# Designing a nanobody against ribosomal protein eL31

The target is large ribosomal subunit protein eL31 from TACK group archaea: MSESKLDEIIFTVPLWKAYRTGRYRRAKKAILVLKEEILKRLKEDEGRIVIDQKLNQRIWARGIRKPPRKLLVKLRKQEDGKILVTLP

The starting binder is a nanobody (VHH): EVQLVESGGGVVQPGGSLRLSCAASGSTFIIDVAAWYRQAPGKQRELVALIQSDGATESADSVKGRFTISRVNAKDTVYLQMNSLRPEDTALYYCYMNLKGPRSYAPYWGQGTLVTVSS

Predicted structure:
Amino acid sequence: MSESKLDEIIFTVPLWKAYRTGRYRRAKKAILVLKEEILKRLKEDEGRIVIDQKLNQRIWARGIRKPPRKLLVKLRKQEDGKILVTLP
Amino acid sequence: EVQLVESGGGVVQPGGSLRLSCAASGSTFIIDVAAWYRQAPGKQRELVALIQSDGATESADSVKGRFTISRVNAKDTVYLQMNSLRPEDTALYYCYMNLKGPRSYAPYWGQGTLVTVSS
């Protein structure tokens, strides 16, 4: 497959920037950081990131104050142009 | 330029074993994650197993207990030990690596190595 960089690629997304905010907002910030890092990696100006429910649950799994400091994700570009982000 | 070189594919009887290897040639990079994918004719490519930089592994349910991914840090080489092979494991197996360099962080794919399990 010589498809684009989005064809089911897997990589680690650093989320440590979420820890720069107050501890009771960290998990919410982690989701925003995740989206920002993905768009940055893909060199996209504007992209619609769709976060899978299980991935979202992983970010909240240890409570609002302790999101993962990094997360391994799988990306797939969907036919409608959205970028689906899942756990591998 | 980085190239992933796969080897170890071949023809084997059901119940047999094969060991696939994948080496990153000319690499000055650190492996962020390495994985094996496979694609059988007429089917979607699927993730078989992955290994992260800290050594953590995951495998697809269909191969769990039969396939083991490992790596040798000193060689930038990743292996897939395939045991108790079944006809449904017949596929083209691709190596994948996401490599971190000083100014790059990019995915690479091998060309694939064929595994055929048949009598």

The site centers on the target's strand residues E8 to T12 and L72, with helix residue R41 and loop residues K5, L6, D7 and P88 around them. Both chains are numbered sequentially, without an antibody numbering scheme.

None of these binders has been made or tested, so every structure and binding effect is a prediction. Each variant is compared with the parent sequence, the best design up to that point.

## 1. What does Q to W at position 52 do?

This variant is predicted to bind much more weakly. The binder's Q52, in CDR2, rests against the target's L72. Tryptophan might seem a natural partner for leucine, but the variant has no reliable pose, so we can only suspect that the ring is too bulky. Q52 stays.

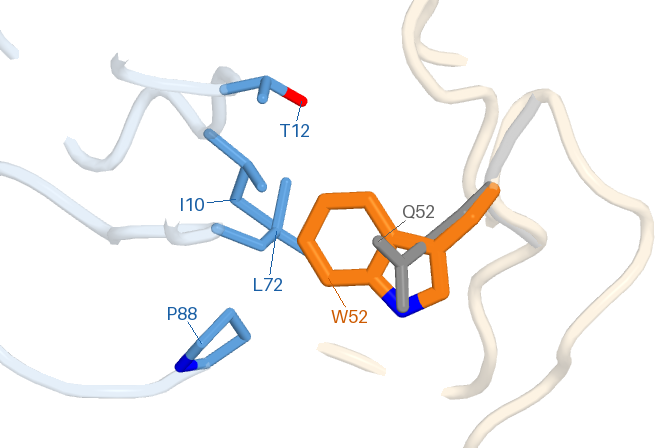
Q to W at position 52, overlaid on the parent's pose, with the old side chain gray, the new one orange and target residues I10, T12, L72 and P88 blue. The close-ups each come from a single predicted structure, whose polar contacts are dashed; the discussion ignores those that don't recur across predictions.

## 2. How does D to T at position 32 fare?

The modelled interaction gets weaker. In CDR1, D32 hydrogen bonds to both the backbone and the side chain of the target's T12. Threonine is uncharged and branched, and may be unable to reproduce that arrangement, although its placement is too uncertain to tell. The parent keeps D32.

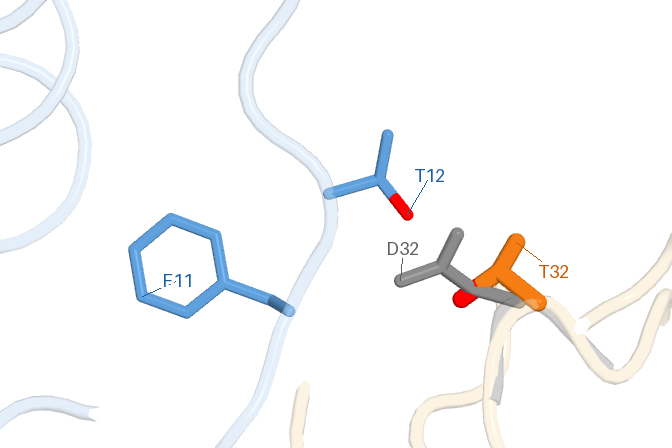
D to T at position 32, overlaid on the parent's pose, near target F11 and T12.

## 3. What happens with N to L at position 98?

The mutation is predicted to be strongly deleterious and is dropped. N98, in CDR3, only grazes the target's I10, F11 and R41. Leucine offers a greasier surface to these partly nonpolar surroundings, yet no dependable pose emerges, and the old contacts do not explain the loss.

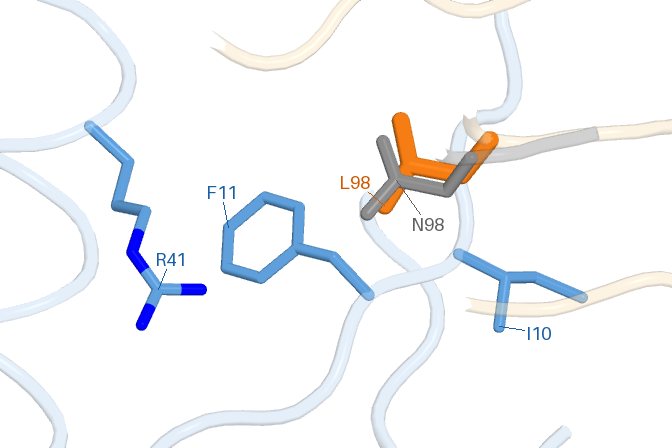
N to L at position 98, with target I10, F11 and R41.

## 4. What about Y to I at position 105?

Predicted binding is far weaker. The binder's Y105, also in CDR3, lies against the target's F11 and R41 and hydrogen bonds to the backbone of T12. Isoleucine has neither ring nor hydroxyl and may sit poorly beside a charged arginine, but the pose is too uncertain to confirm this. Y105 remains.

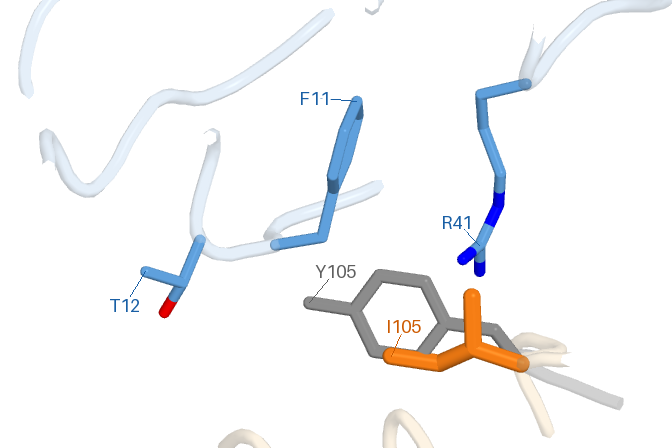
Y to I at position 105, with target F11, T12 and R41.

## 5. How does N to Y at position 98 compare?

The modelled interaction gets stronger, and this variant becomes the parent sequence. Where asparagine made only glancing contact, tyrosine packs against the target's F11. Given the leucine result, the gain probably reflects the ring's shape and reach more than hydrophobicity alone.

Elsewhere, the binder's Y105 gains a hydrogen bond to R41, and its Y37 shifts a hydrogen bond from the backbone of the target's E8 to the side chain.

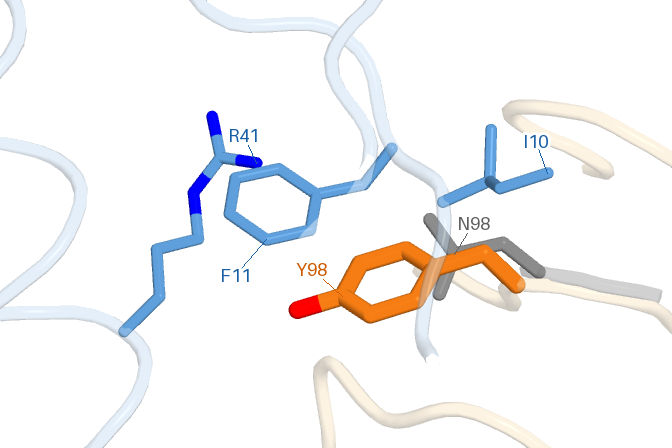
N to Y at position 98, with target I10, F11 and R41.

## 6. What follows from Y to W at position 96?

This variant is predicted to bind far more weakly, so Y96 stays. That CDR3 tyrosine packs against the target's I9 and I10 and hydrogen bonds to the I10 backbone. Tryptophan is still aromatic, but it is wider and has no hydroxyl. With no trustworthy pose, a poor fit against the strand remains an inference.

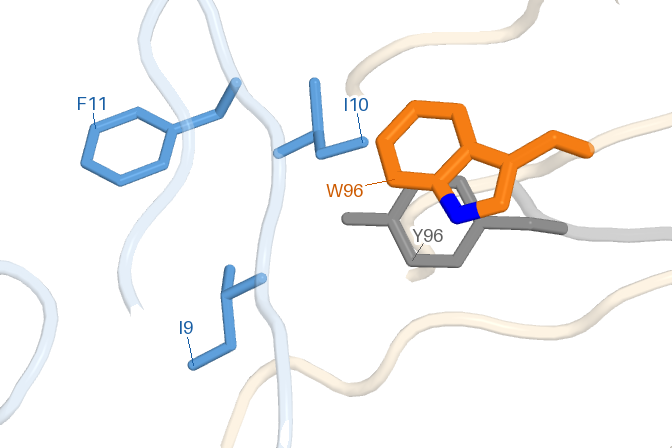
Y to W at position 96, with target I9, I10 and F11.

## 7. What is the effect of L to V at position 50?

The mutation is predicted to be deleterious. In this parent, L50 of CDR2 touches the target's L72 and P88, while the shorter valine reaches only L72. The binder's D32 also loses its packing and side-chain hydrogen bond with T12, and Q52 leaves L72.

New contacts, from the binder's V33 to F11 and Q52 to T12, apparently do not compensate. L50 is retained.

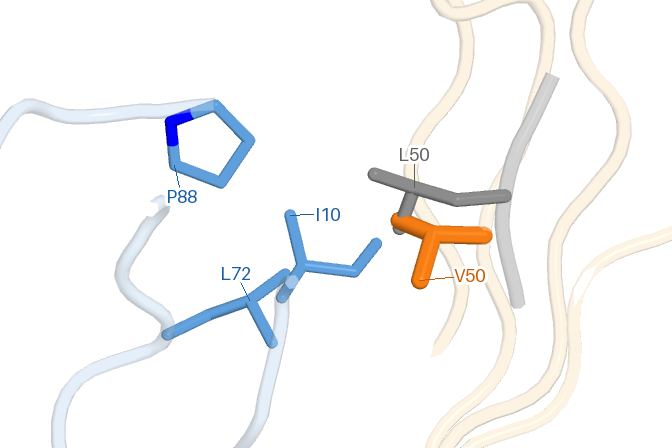
L to V at position 50, with target I10, L72 and P88.

## 8. How does D to V at position 32 turn out?

The modelled interaction gets much weaker, and the variant is set aside. D32 now packs against the target's T12 as well as hydrogen bonding to it. Valine's side chain cannot form hydrogen bonds, a plausible cause of the loss, though the variant cannot be placed with confidence.

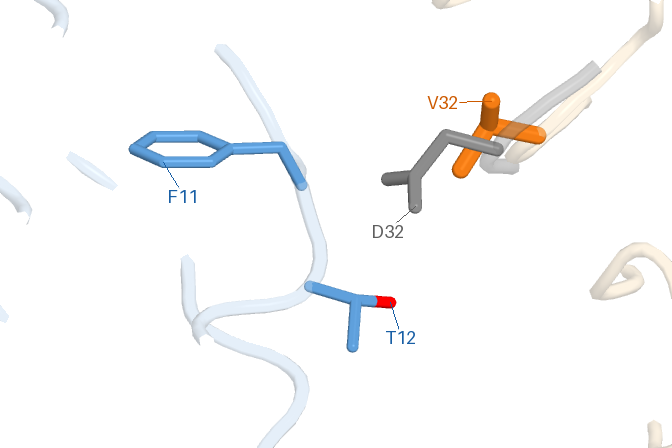
D to V at position 32, with target F11 and T12.

## 9. What does Y to E at position 96 do?

It is predicted to be strongly deleterious, leaving the parent unchanged. Glutamate removes the ring that covers the target's I9 and I10 and brings a negative charge to that nonpolar surface. Either could be costly, and without a credible pose we cannot separate them.

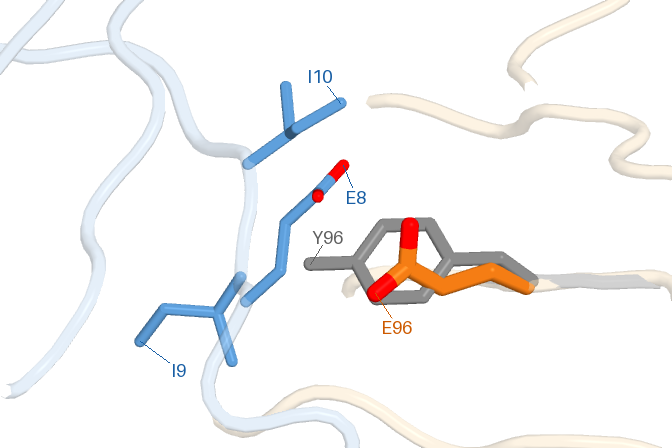
Y to E at position 96, overlaid on the parent's pose, near target E8, I9 and I10.

## 10. And D to E at position 32?

The variant is predicted to bind much more weakly and has no well-defined pose. Glutamate keeps the charge of aspartate but carries it one carbon farther out. Charge alone therefore seems insufficient, and the hydrogen bonds to the target's T12 probably depend on length too. D32 stays.

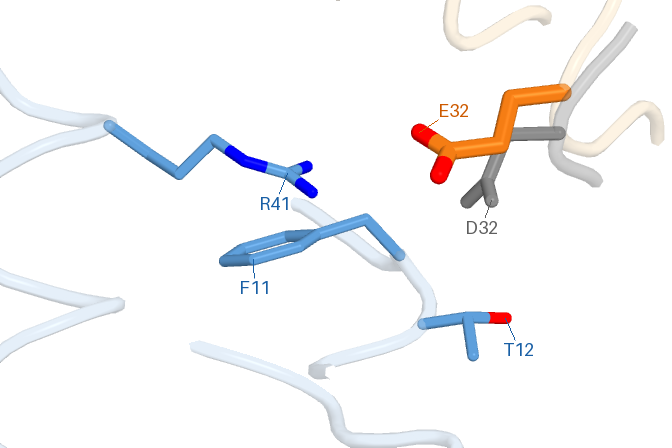
D to E at position 32, with target F11, T12 and R41.

## 11. What happens with Y to T at position 98?

The modelled interaction gets weaker, so Y98 is kept. The ring's contact with the target's F11 disappears and the binder shifts, with T98 packing against I9 and I10 and hydrogen bonding to the I10 backbone.

The binder's V33 trades L72 for F11, and Q52 gains a hydrogen bond to T12, while D32 loses its packing and side-chain hydrogen bond there. The new contacts seem to be worth less than those they displace.

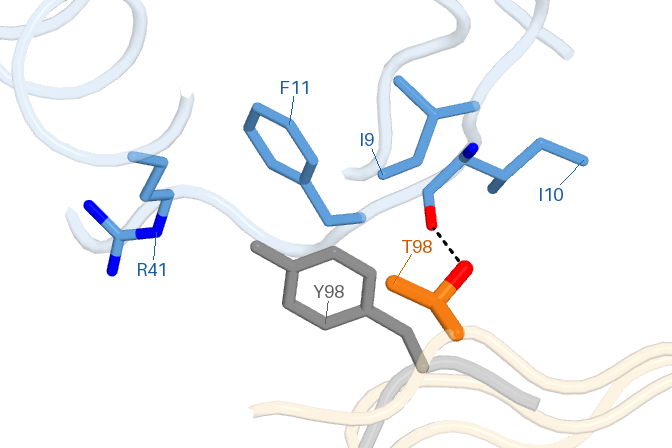
Y to T at position 98, with target I9, I10, F11 and R41.

## 12. How does L to F at position 50 fare?

This variant is predicted to bind more tightly and becomes the parent sequence. Phenylalanine keeps the contacts with the target's L72 and P88 and also reaches I10. The progression from valine through leucine to phenylalanine suggests that this hydrophobic patch rewards fuller coverage.

The binder's L47 also meets P88, and Y37 returns its hydrogen bond to the E8 backbone. The gain comes despite losing the Y105 hydrogen bond to R41 and a salt bridge from the binder's D54 to the target's K70.

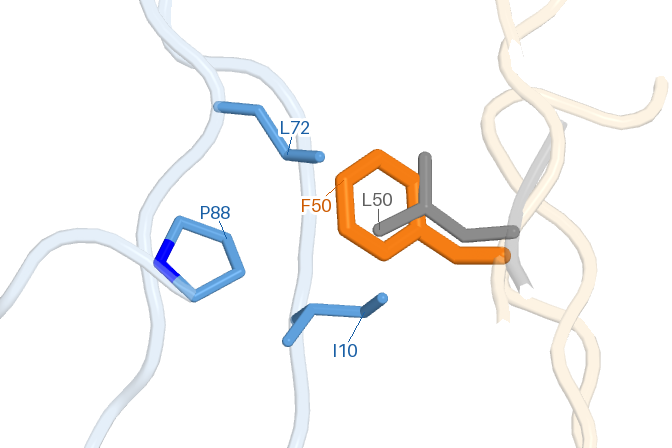
L to F at position 50, with target I10, L72 and P88.

## 13. What does D to T at position 32 do in this parent?

It is again predicted to be deleterious, and D32 stays. The aspartate's contacts with the target's T12 give way to a hydrogen bond made by the backbone of T32, and the binder's L47 leaves P88.

Hydrogen bonds appear from the binder's R45, S53 and Y98 to the target's S4 backbone, K70 and R41, respectively. Evidently they do not make up for the looser hold on T12.

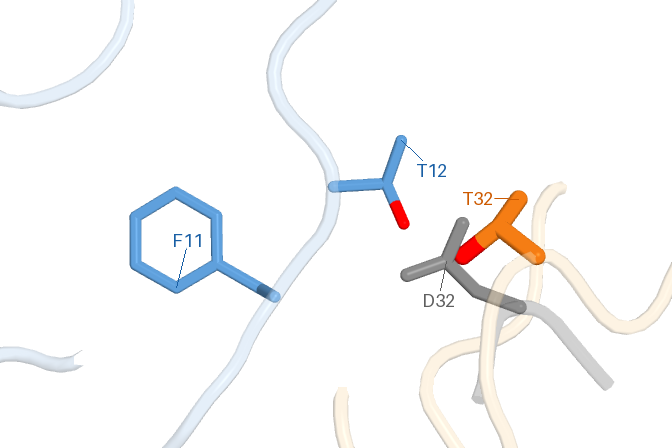
D to T at position 32, with target F11 and T12.

## 14. What about D to S at position 32?

Predicted binding becomes far weaker, and the mutation is discarded. Serine still hydrogen bonds to the target's T12 side chain but loses the packing and the bond to its backbone. The binder's Y98 gains a hydrogen bond to R41. A small hydroxyl appears to be a poor substitute for the carboxylate, though the contacts do not clearly explain why serine costs more than threonine.

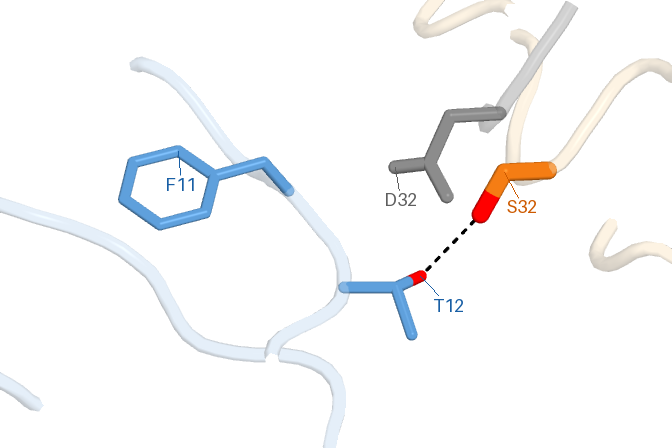
D to S at position 32, with target F11 and T12.

## 15. What is the effect of Y to S at position 105?

The mutation is predicted to be neutral, and the parent keeps Y105. By now that tyrosine only leans on the target's R41. Serine makes no lasting contact, while the binder's W109 picks up packing against I9.

The ring thus seems dispensable in this parent. Isoleucine was tried when the tyrosine also engaged F11 and T12, which may explain the different outcome.

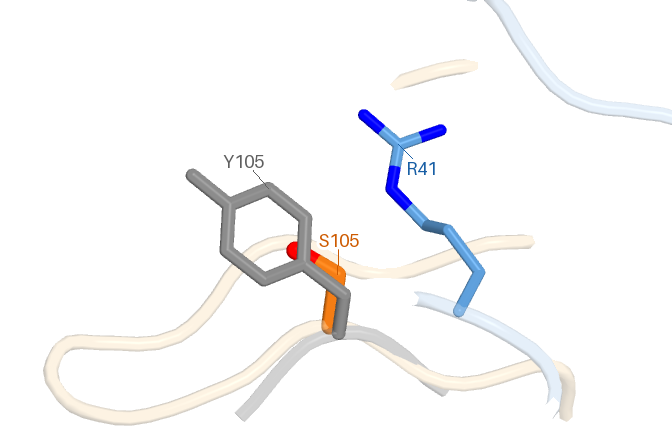
Y to S at position 105, with target R41.

## 16. How does Y to H at position 96 compare?

The modelled interaction gets much weaker, so Y96 remains. Histidine has a ring and can hydrogen bond, but it is shorter and more polar than tyrosine. It may be unable to cover the target's I9 and I10 while reaching the I10 backbone, though no convincing pose is available to check.

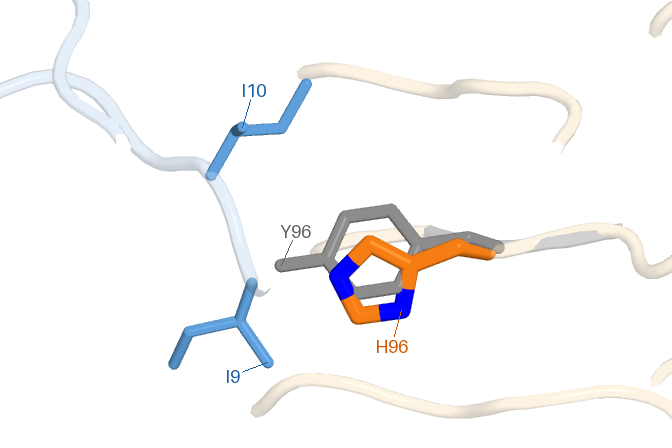
Y to H at position 96, overlaid on the parent's pose, near target I9 and I10.

## 17. What follows from Y to Q at position 96?

This variant is predicted to bind far more weakly and is not kept. Its pose is also unresolved. Glutamine can hydrogen bond without bringing glutamate's charge, so charge cannot be the whole problem here. Together, the substitutions suggest that the target's I9 and I10 suit tyrosine's particular combination of a flat ring and a hydroxyl at its tip.

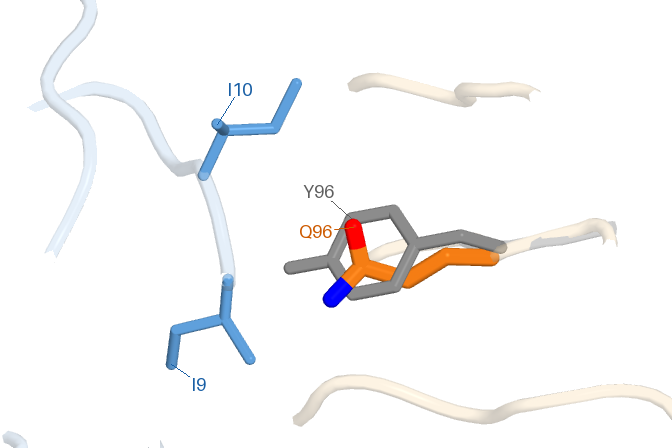
Y to Q at position 96, overlaid on the parent's pose, near target I9 and I10.

## 18. What happens with Y to E at position 105?

The mutation is predicted to be beneficial, giving a new parent sequence. Glutamate packs against the target's R41, as tyrosine did, and adds a salt bridge to it. Since serine made no difference in the same parent, the gain probably comes from pairing the charges and not simply from removing the ring.

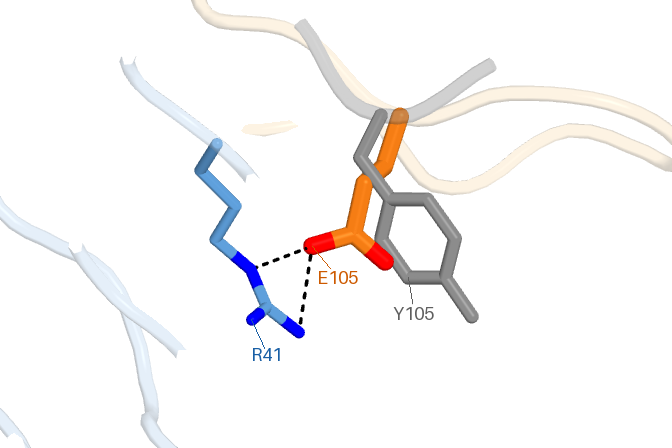
Y to E at position 105, with target R41.

## 19. What does G to R at position 101 do?

The modelled interaction is essentially unchanged. Neither glycine nor arginine at this CDR3 position holds a persistent contact with the target, so the added length and charge apparently find no partner. G101 stays.

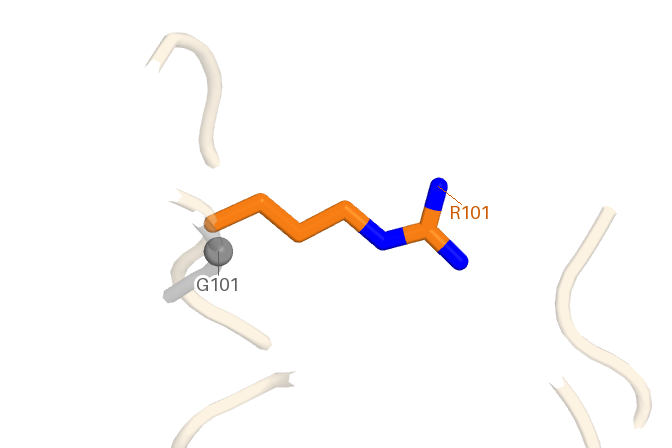
G to R at position 101, with no target residue close enough to be drawn.

## The resulting design

The best design is the variant from trial 18: EVQLVESGGGVVQPGGSLRLSCAASGSTFIIDVAAWYRQAPGKQRELVAFIQSDGATESADSVKGRFTISRVNAKDTVYLQMNSLRPEDTALYYCYMYLKGPRSEAPYWGQGTLVTVSS

It carries N to Y at position 98, L to F at position 50 and Y to E at position 105. It is predicted to bind much more tightly than the starting nanobody, with moderate confidence in the modelled interface.

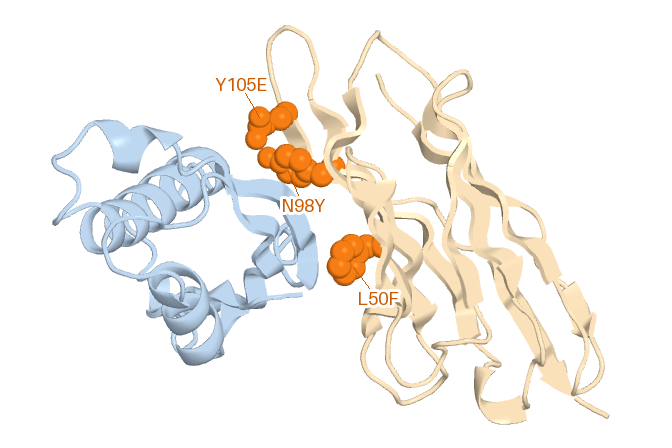
The final complex, with the target pale blue, the binder pale orange and the side chains that differ from the start as orange spheres.

## What does this target want from a binder?

Along the target's strand, the predictions favor side chains that combine close packing with hydrogen bonds to the backbone. The binder's Y96 does this at I9 and I10, and D32 does it at T12. Every replacement tried at either position weakens predicted binding, even the conservative ones. Framework Y37 makes similar contacts with E8, though it was not varied.

On the nonpolar surfaces, the predictions favor well-fitted aromatic rings: F50 over the target's I10, L72 and P88, and Y98 against F11. The binder's V33, L47, Q52, P107 and W109 supply the surrounding packing. Beside the target's R41, the preference is for glutamate at position 105.

The predictions argue against tryptophan at binder positions 52 and 96, valine at 50, leucine or threonine at 98 and, at least in the starting design, isoleucine at 105. They also disfavor variants that loosen the hold of D32 on T12, even when new contacts appear elsewhere.